# Antibody replacements against a DNA polymerase beta domain

The target was a DNA polymerase beta domain protein region from Fusobacteriaceae.

Target sequence: MTLETFKNILIAENIFEKYKIDKIGIFGSTARGEDGKDIDVLVEDTDYKKWINLKKEFEEKTNISLDIMIEKYANPIVLMRAKKEIVYVTKYS

Starting antibody Fv, numbered sequentially along each chain: VH: EVQLEESGPELVRPGTSVKISCKASGYTFTDYVIGWVKQRPGHGFEWIGDIYPGSGLITNNEKFRGKAILTADTSSSTAYMQLSSLTSEDSAVYFCARTLLNDEDEEYWGQGTSVTVSS VL: DIVLTQAAFSNPVTLGASASISCRSSKSLLYSNSESRFYWYLQKPGQSPQLLIYQISNRYSGAPDRFSGSGSGTDFTLRISRVEAEDVGVYYCAQEYDGPSTFGGGTKLEIK

The two are predicted to dock like this:
């Protein structure tokens, strides 16, 4: 799944409003423009239960793995690497 | 029937480590969150942290960082909490719980594991 | 961290009367969505805690209908109508607002 397809699905499924998300950081192969079977995302909201529910809904609908990293709880080395390649998406961008 | 069965009581010396198990049955282990709490007389309940075995996501109370390590073994449907560098402050009853993820979900608690740290 | 404050004891109550248990938060708990993460638990002697109320006022499955929750902001109340002998125990409020989850110190319900 490409970054543009991922964003279009989030908009079509009203995900930004449903989960009260301002922005989602994309990193890894999807952020580099690759098409793959997983999507790595970085989020700031520490309400991890909503992220678990988003992961389940997205994977059920798309059969694409959604790997969610929460900034506060992330491994610092992994977080630093992710931030070097991060691409943010919002409802409007 | 959903059950969370914790390991038995522990009597341990200061400076050692202990590992408490929480064996889940009656549901799909990877679909729900396991939380850990500490109960001491005069201190009430303290949240230690949560683990989601479905992805390995851990959220923990900063107060317990370095003290408590949460893990899960999906092949045995068992969550673990390891307490390190034990002091008398760690003497407590420790509960695991399958907490609410959504409004319709059910909550279940283990029976509690008593840990006594004595010299 | 959000501190939840409860009195250690309720006023003793006769069987069949009503009791109220209060919980005050050190910070206003302003929930921005329909999911309010505020709970009431009962712990009977020698038992694990049992969930009674979630989302401030929603009765958990199997909780008797004589339990009700209310409140907003900093002040929350559990009301028990027609108190029964099986209601004896320690009642805890708990919150999962943005930050570490915390519990109140507990209020012991006493029957006179």
């Amino acid at each position: 799944m490409t970054l543009e397809t991922f964003k279009n699905i989030l908009i079509a499924e009203n995900i930004f409003e449903k989960y009260k998300i301002d922005k989602i950081g994309i990193f890894g192969s999807t952020a580099r423009g690759e098409d793959g079977k997983d999507i790595d995302v970085l989020v700031e909201d520490t309400d991890y239960k909503k992220w678990i529910n988003l992961k389940k809904e997205f994977e059920e609908k798309t059969n694409i793995s959604l790997d969610i990293m929460i900034e506060k709880y992330a491994n610092p080395i992994v977080l630093m690497r992710a931030k070097k390649e991060i691409v943010y998406v919002t409802k409007y961008s | 029937e959903v059950q969370l069965e914790e390991s038995g009581p522990e009597l341990v010396r200061p400076g050692t480590s202990v590992k408490i198990s929480c064996k889940a049955s009656g549901y799909t282990f990877t679909d729900y969150v396991i939380g850990w709490v500490k109960q001491r007389p005069g201190h009430g309940f303290e949240w230690i942290g949560d683990i989601y075995p479905g992805s390995g996501l851990i959220t923990n109370n900063e107060k317990f960082r370095g003290k408590a390590i949460l893990t899960a073994d999906t092949s045995s449907s068992t969550a673990y909490m390891q307490l390190s560098s034990l002091t008398s402050e760690d003497s407590a009853v420790y509960f695991c719980a399958r907490t609410l993820l959504n409004d319709e979900d059910e909550e279940y608690w283990g029976q509690g594991t008593s840990v006594t740290v004595s010299s | 961290d959000i501190v939840l404050t409860q009195a250690a004891f309720s006023n003793p109550v006769t069987l069949g009367a009503s009791a109220s248990i209060s919980c005050r938060s050190s910070k206003s708990l302003l929930y921005s969505n329909s999911e309010s993460r505020f709970y009431w638990y009962l712990q009977k002697p020698g038992q694990s805690p049992q969930l009674l109320i979630y989302q401030i006022s929603n009765r958990y499955s199997g909780a008797p209908d004589r339990f009700s929750g209310s409140g907003s902001g900093t002040d929350f109340t559990l009301r028990i109508s027609r108190v029964e002998a099986e209601d004896v125990g320690v009642y805890y409020c708990a919150q999962e607002y943005d930050g570490p989850s915390t519990f109140g110190g507990g209020t012991k319900l006493e029957i006179k």

All structures and binding effects here were predicted by a model, and none was measured experimentally.

## The target helix and the CDR-L1 edge

Variant 1 combined heavy-chain L101->T with light-chain S32->E/D98->A. L101 had packed on target K49 and I52, S32 had made a backbone hydrogen bond to target K20, and D98 had no steady contact. The variant scored below the starting design. T101 kept the packing and added a backbone bond to target N53, but E32 only grazed K20 and A98 stayed free. The lost bond or threonine's smaller nonpolar surface may have been responsible.

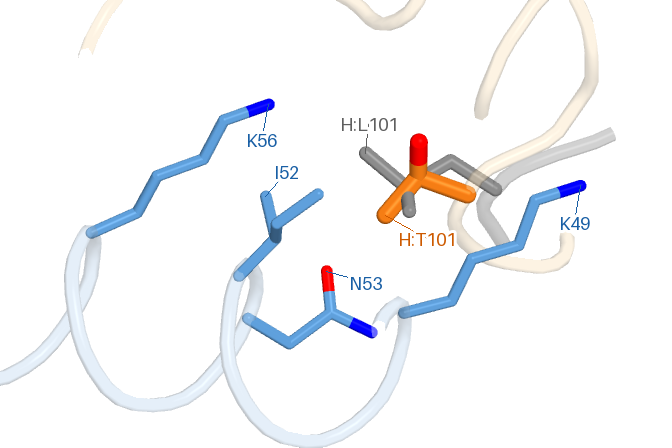
Heavy-chain L101->T beside target K49, I52, N53 and K56, with the old side chain gray, the new one orange and target residues blue. Each close-up shows one of several predicted models, with close polar atoms joined by dashes; only those that persist from model to model count as bonds in the text.

Variant 2 paired heavy-chain T59->A with light-chain S32->K. T59 had rested on target Y48 and Y73, and S32 had bonded to target K20. This pair was computed to be favorable and became the running best. A59 still reached both tyrosines, and K32 formed a salt bridge with target D45, although heavy-chain L57 left Y48. Either the new charge pair or an easier fit against the rings could explain the gain.

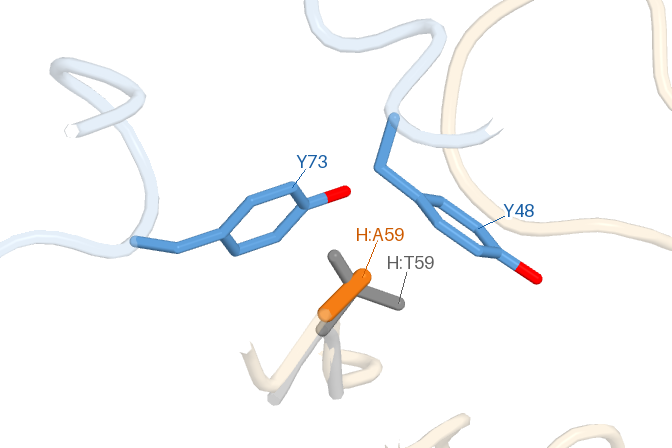
Heavy-chain T59->A with target Y48 and Y73.

Variant 3, heavy-chain D31->E/L101->F, altered the backbone partner of target K56 and the leucine on target K49 and I52. It was predicted to bind more weakly than the running best. E31 kept the backbone bond, and F101 extended its packing to target N53. These contacts did not explain the decline.

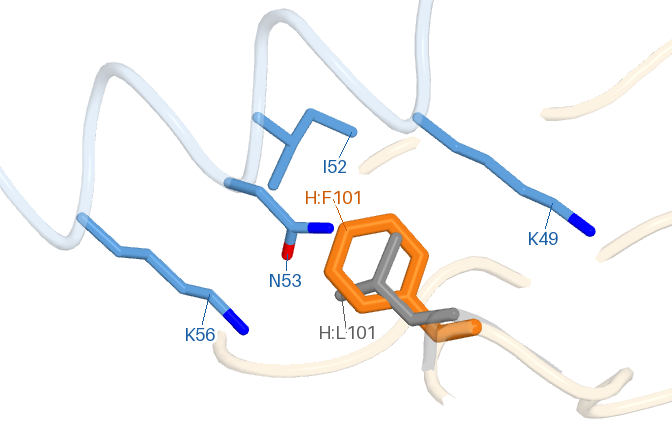
Heavy-chain L101->F with target K49, I52, N53 and K56.

In variant 4, heavy-chain N102->S accompanied light-chain S34->A. N102 had hydrogen-bonded to target N53, while S34 had brushed target K20. The variant scored level with the running best and was not adopted. A34 remained marginal and S102 lost contact, but the heavy-chain L101 backbone bonded to N53, perhaps compensating.

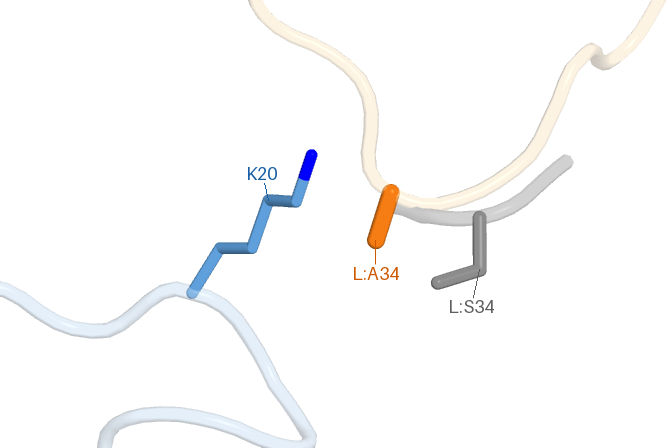
Light-chain S34->A near target K20.

Variant 5 carried heavy-chain D31->E/L100->D/L101->Q. The backbones of D31 and L100 had bonded to target K56 and K49, respectively, and L101 had covered K49 and I52. By the model, it was far less likely to bind. E31 added a salt bridge to K56, and Q101 kept its packing and gained a backbone bond to target N53. However, D100 hardly reached K49, and heavy-chain Y52 left K56. Making both leucines polar probably cost more than the new bonds returned.

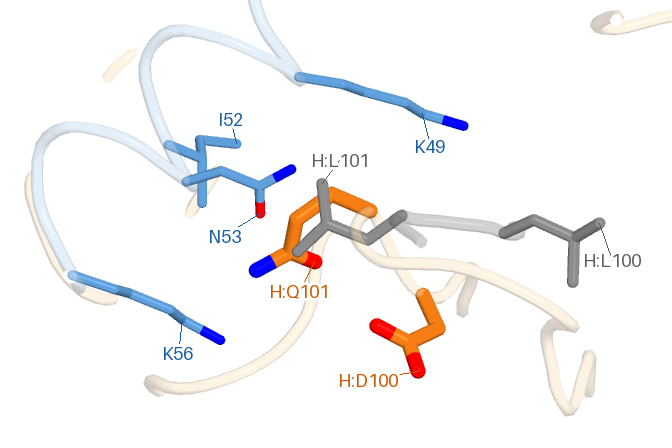
Heavy-chain L100->D/L101->Q with target K49, I52, N53 and K56.

Variant 6 joined heavy-chain V33->I/A59->T to light-chain K32->S, restoring two starting residues. V33 had touched target Y48, A59 had touched Y48 and Y73, and K32 had paired with target D45. It was inferior by the score. I33 spread onto target K49 and I52, T59 kept both tyrosines, and S32 returned to target K20. The wider packing apparently could not offset undoing variant 2.

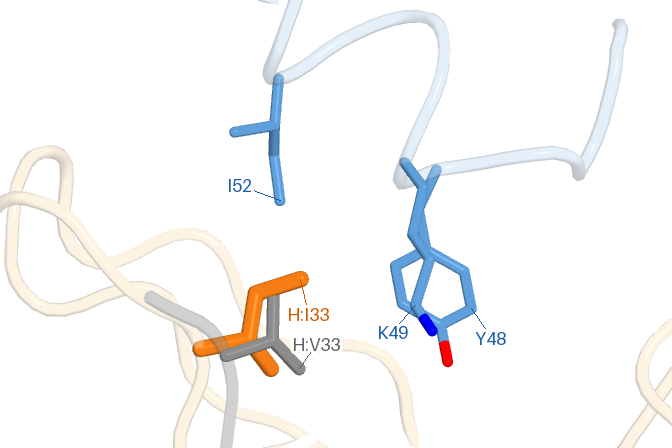
Heavy-chain V33->I with target Y48, K49 and I52.

## The target strand and neighboring loops

Variant 7 brought together heavy-chain S55->Q/T99->S and light-chain S101->R. S55 had packed on target K55, T99 by then only grazed target K49, and S101 had no steady partner. The variant was predicted to bind more tightly, and all three replacements entered the running best. Q55 packed on target K55, D67 and I68 and hydrogen-bonded to the I68 backbone, while heavy-chain Y52 gained K55. S99 and R101 made no firm contacts. Glutamine's longer reach to the strand was the likeliest explanation, though it was not tested alone.

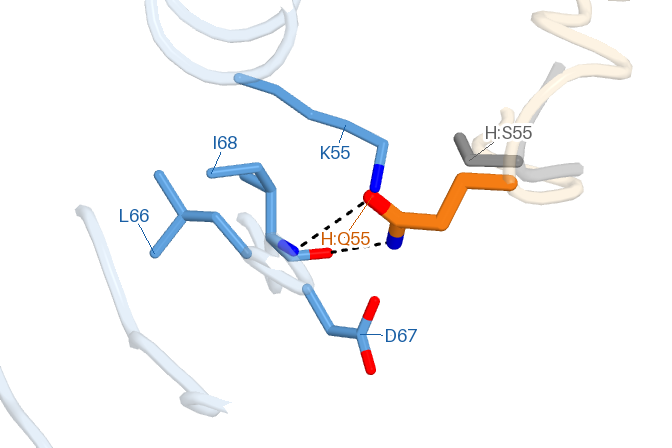
Heavy-chain S55->Q with target K55, L66, D67 and I68.

Variant 8 combined heavy-chain D31->S/V33->I with light-chain G99->D. D31 had bonded through its backbone to target K56, V33 had packed on target Y48, and G99 had no steady contact. The combination was computed to be unfavorable. S31 kept its bond, I33 again added target K49 and I52, and D99 gained a salt bridge to target K72 and a hydrogen bond to Y73. Meanwhile, heavy-chain Q55 left target K55, and heavy-chain R65 lost a bond to the K72 backbone. Isoleucine may have been too bulky, or removing an acid near K56 may have hurt.

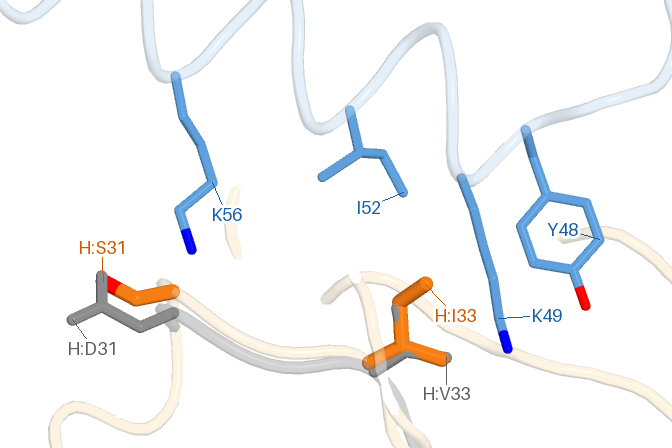
Heavy-chain D31->S/V33->I with target Y48, K49, I52 and K56.

Variant 9 was light-chain E35->Y/R37->Y. E35 had lacked a steady contact, whereas R37 had formed a salt bridge with target D47. It scored below the running best. Y35 found no partner, Y37 offered D47 only a neutral hydrogen bond, and heavy-chain R65 and N102 lost their bonds. D47 seemed to prefer a positive partner.

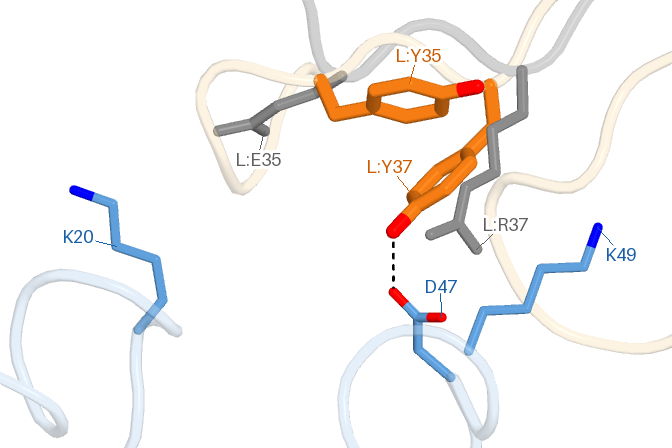
Light-chain E35->Y/R37->Y with target K20, D47 and K49.

## CDR-H2 and CDR-H3 across the helix and strand

Variant 10 paired heavy-chain D50->T with light-chain K32->S. D50 had packed on and hydrogen-bonded to target Y48, and K32 now only skimmed target K20. The pair was predicted to bind much more weakly. T50 kept the packing without the bond, light-chain E96 bonded to Y48 instead, and S32 had no steady contact. The changed bonding around Y48 or the loss of lysine's charge could have contributed.

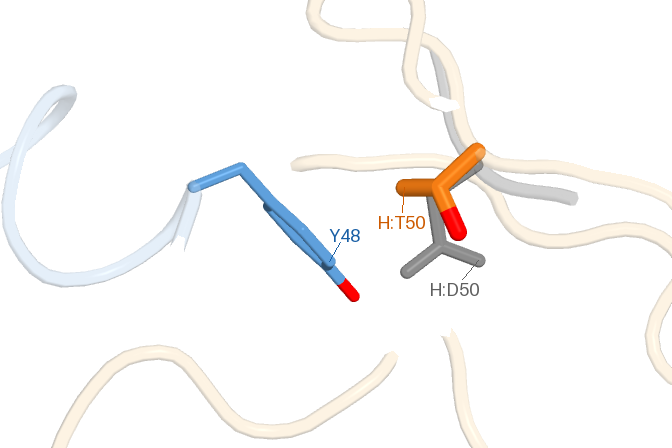
Heavy-chain D50->T with target Y48.

Variant 11, heavy-chain L57->I/L100->I, changed the leucine on target I70 and the one whose backbone bonded to target K49. It was markedly inferior by the score. I100 kept that bond, but I57 only grazed target I68 and I70, heavy-chain L101 left target I52, and heavy-chain R65 lost its bond. Isoleucine branches closer to the backbone than leucine, so shape probably mattered even at equal size.

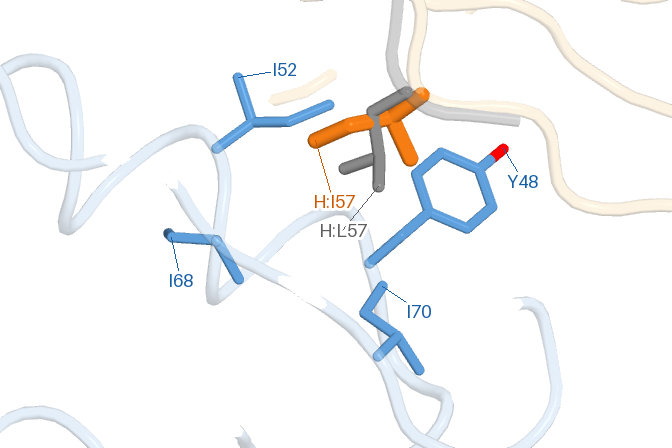
Heavy-chain L57->I with target Y48, I52, I68 and I70.

Variant 12 combined heavy-chain L101->Q with light-chain K32->W. L101 had lain on target K49 and I52, and K32 had brushed target K20. It scored far below the running best. Q101 held K49 and bonded to target N53 but gave up I52, W32 found no partner, and heavy-chain Q55 left target K55. As in variant 5, a polar amide seemed a poor substitute for leucine.

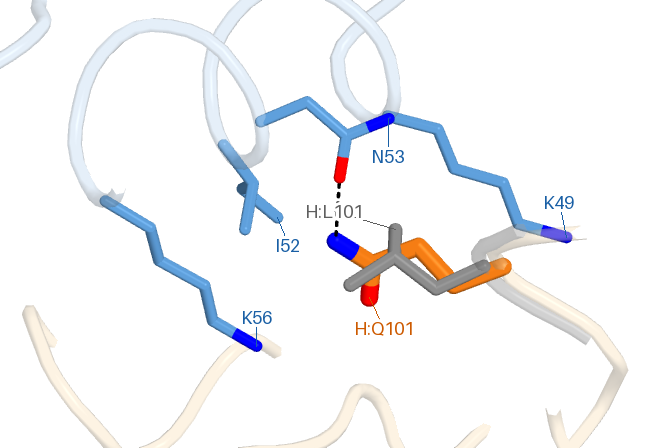
Heavy-chain L101->Q with target K49, I52, N53 and K56.

Variant 13 made heavy-chain Y52->W/L57->I. Y52 had spanned target I52, K55 and K56, and L57 had packed on target I70. The model judged it much less likely to bind. W52 exchanged K56 for target W51, I57 touched I70 and Y73, and heavy-chain R65 lost its bond. The larger ring may have fitted poorly, although L57->I had also been part of an earlier large drop.

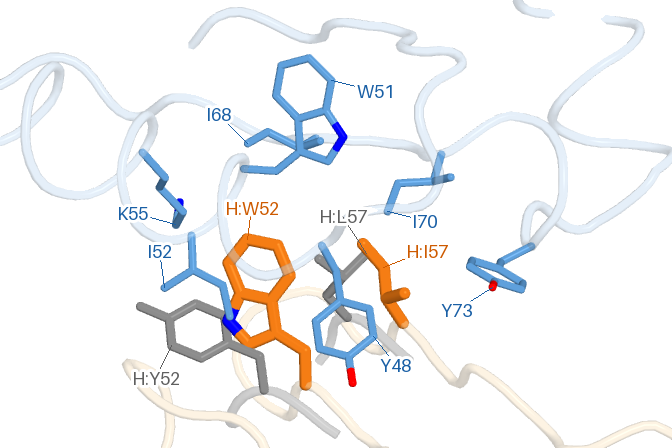
Heavy-chain Y52->W/L57->I with target W51, I52, K55, I70 and Y73.

Variant 14 introduced heavy-chain Q55->Y/N102->Q. Q55 had contacted target K55, D67 and I68, and N102 had bonded to target N53. These replacements were computed to be strongly unfavorable. Y55 preserved glutamine's contacts, including the I68 backbone bond, but Q102 hardly touched N53, heavy-chain Y52 left K55, and heavy-chain R65 lost its bond. Since variant 4 had tolerated losing the N102 bond, crowding by the longer or bulkier side chains was a plausible cause.

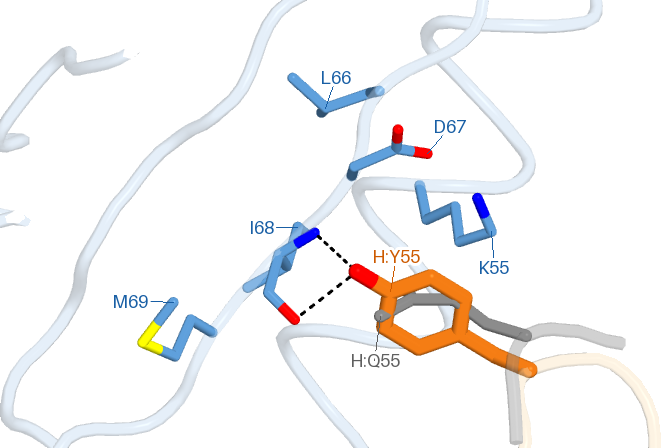
Heavy-chain Q55->Y with target K55, D67 and I68.

## The target tyrosines and lysines

Variant 15 paired heavy-chain D50->T with light-chain G99->D. D50 had packed on and bonded to target Y48, while G99 had no steady partner. It was superior by the score and became the running best. This time T50 kept both interactions with Y48. D99 packed on target T46, formed a salt bridge with K72 and bonded to Y73, although heavy-chain V33 lost packing on Y48 and heavy-chain Q55 on target I68. Each replacement had appeared in a lower-scoring variant, so context evidently mattered. One possibility was that removing one acid made room electrostatically for another near the same tyrosines.

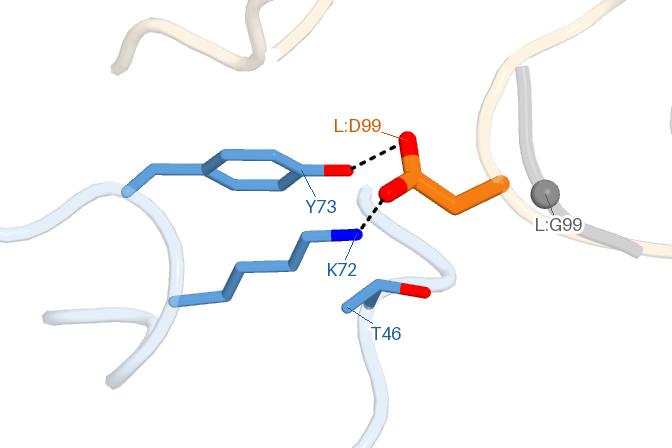
Light-chain G99->D with target T46, K72 and Y73.

Variant 16 combined heavy-chain Q55->M/A59->F with light-chain D99->Y. Q55 had bonded to the target I68 backbone, A59 had sat against target Y48 and Y73, and D99 had engaged T46, K72 and Y73. Predicted binding was much weaker. M55 packed on target K55 and I68 without the bond, F59 kept both tyrosines, and Y99 shifted to target D47 and Y48. Nonpolar packing apparently could not replace the polar links.

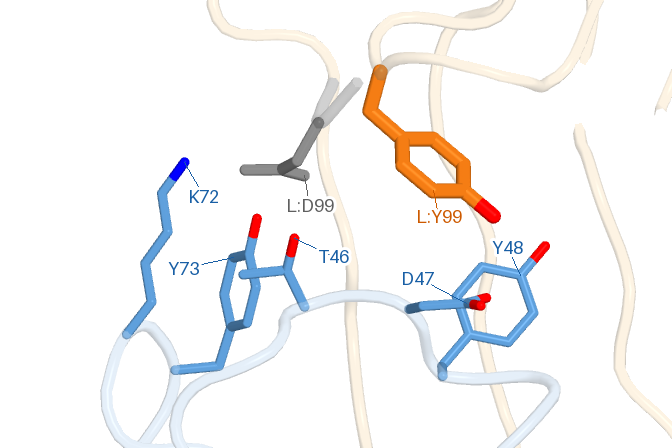
Light-chain D99->Y with target T46, D47, Y48, K72 and Y73.

Variant 17 was heavy-chain Y52->V/I58->R. Y52 had covered target I52, K55 and K56, and I58 had grazed target Y73. It scored well below the running best. V52 reached only I52, and R58 made glancing contacts. Despite new packing elsewhere, heavy-chain T50 and Q55 lost their bonds to target Y48 and I68. Removing the ring probably unsettled the whole loop.

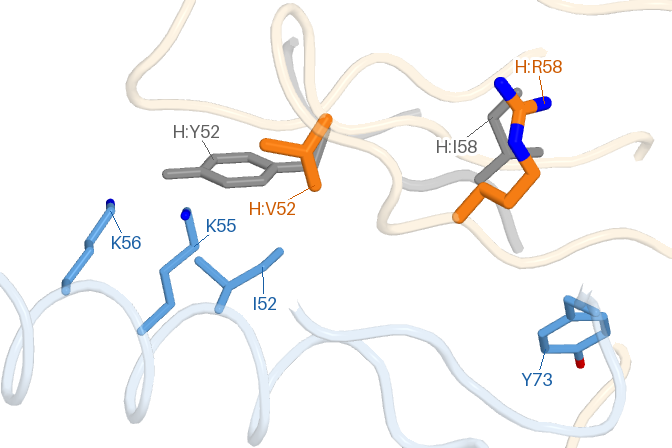
Heavy-chain Y52->V/I58->R with target I52, K55, K56 and Y73.

Variant 18 made light-chain N33->Q/E96->S. N33 had lightly touched target K20, D47 and K50, and E96 had formed a salt bridge with target K49. By the model, it was far less likely to bind. Neither new residue held a contact, though light-chain E35 paired with K20. Depriving K49 of its acidic partner was the likely cost.

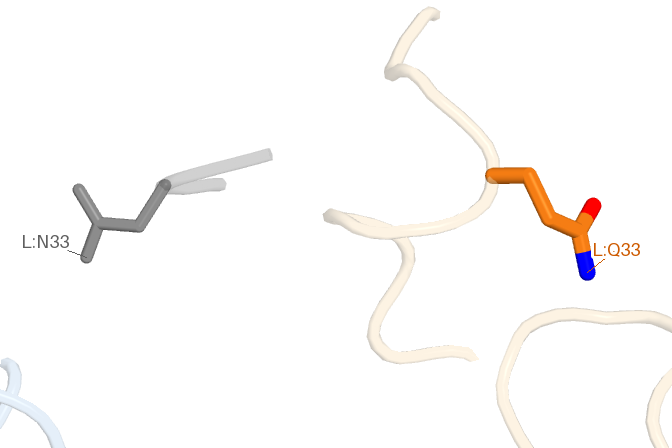
Light-chain N33->Q, with the old binder laid onto the new pose and no target residue close enough to draw.

## The whole interface

Variant 15 was the overall best, scoring far above the start with a confidently predicted interface. It carried heavy-chain D50->T/S55->Q/T59->A/T99->S and light-chain S32->K/G99->D/S101->R.

Final sequence: VH: EVQLEESGPELVRPGTSVKISCKASGYTFTDYVIGWVKQRPGHGFEWIGTIYPGQGLIANNEKFRGKAILTADTSSSTAYMQLSSLTSEDSAVYFCARSLLNDEDEEYWGQGTSVTVSS VL: DIVLTQAAFSNPVTLGASASISCRSSKSLLYKNSESRFYWYLQKPGQSPQLLIYQISNRYSGAPDRFSGSGSGTDFTLRISRVEAEDVGVYYCAQEYDDPRTFGGGTKLEIK

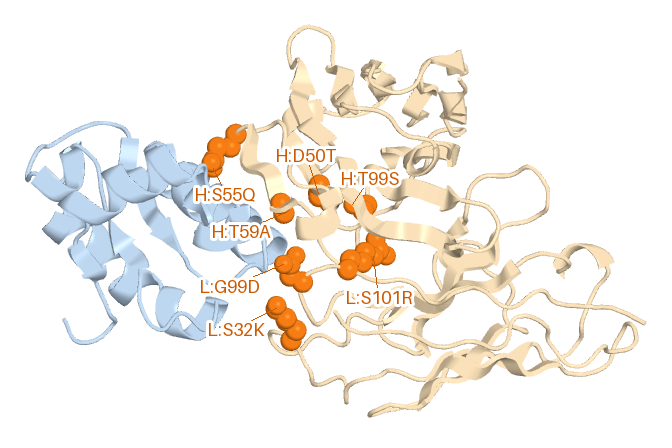
The final complex, with the target pale blue, the binder pale orange and side chains that differ from the start as orange spheres.

Because replacements always came in groups, individual preferences remained inferences. On the target helix, the predictions favored heavy-chain Y52 across I52, K55 and K56, and heavy-chain L100 and L101 beside K49. Along the strand, they favored a flexible hydrogen-bonding side chain, heavy-chain Q55, at the I68 backbone, and heavy-chain L57 on I70. Small residues suited target Y48 and Y73: heavy-chain A59 and, alongside light-chain D99, heavy-chain T50.

The predictions also favored opposite charges around this core, with light-chain R37 on target D47, light-chain E96 on target K49 and light-chain D99 on target K72. They disfavored variants that broke these pairs, replaced the heavy-chain leucines, resized heavy-chain Y52 or enlarged heavy-chain V33, even when the new side chain touched more of the target.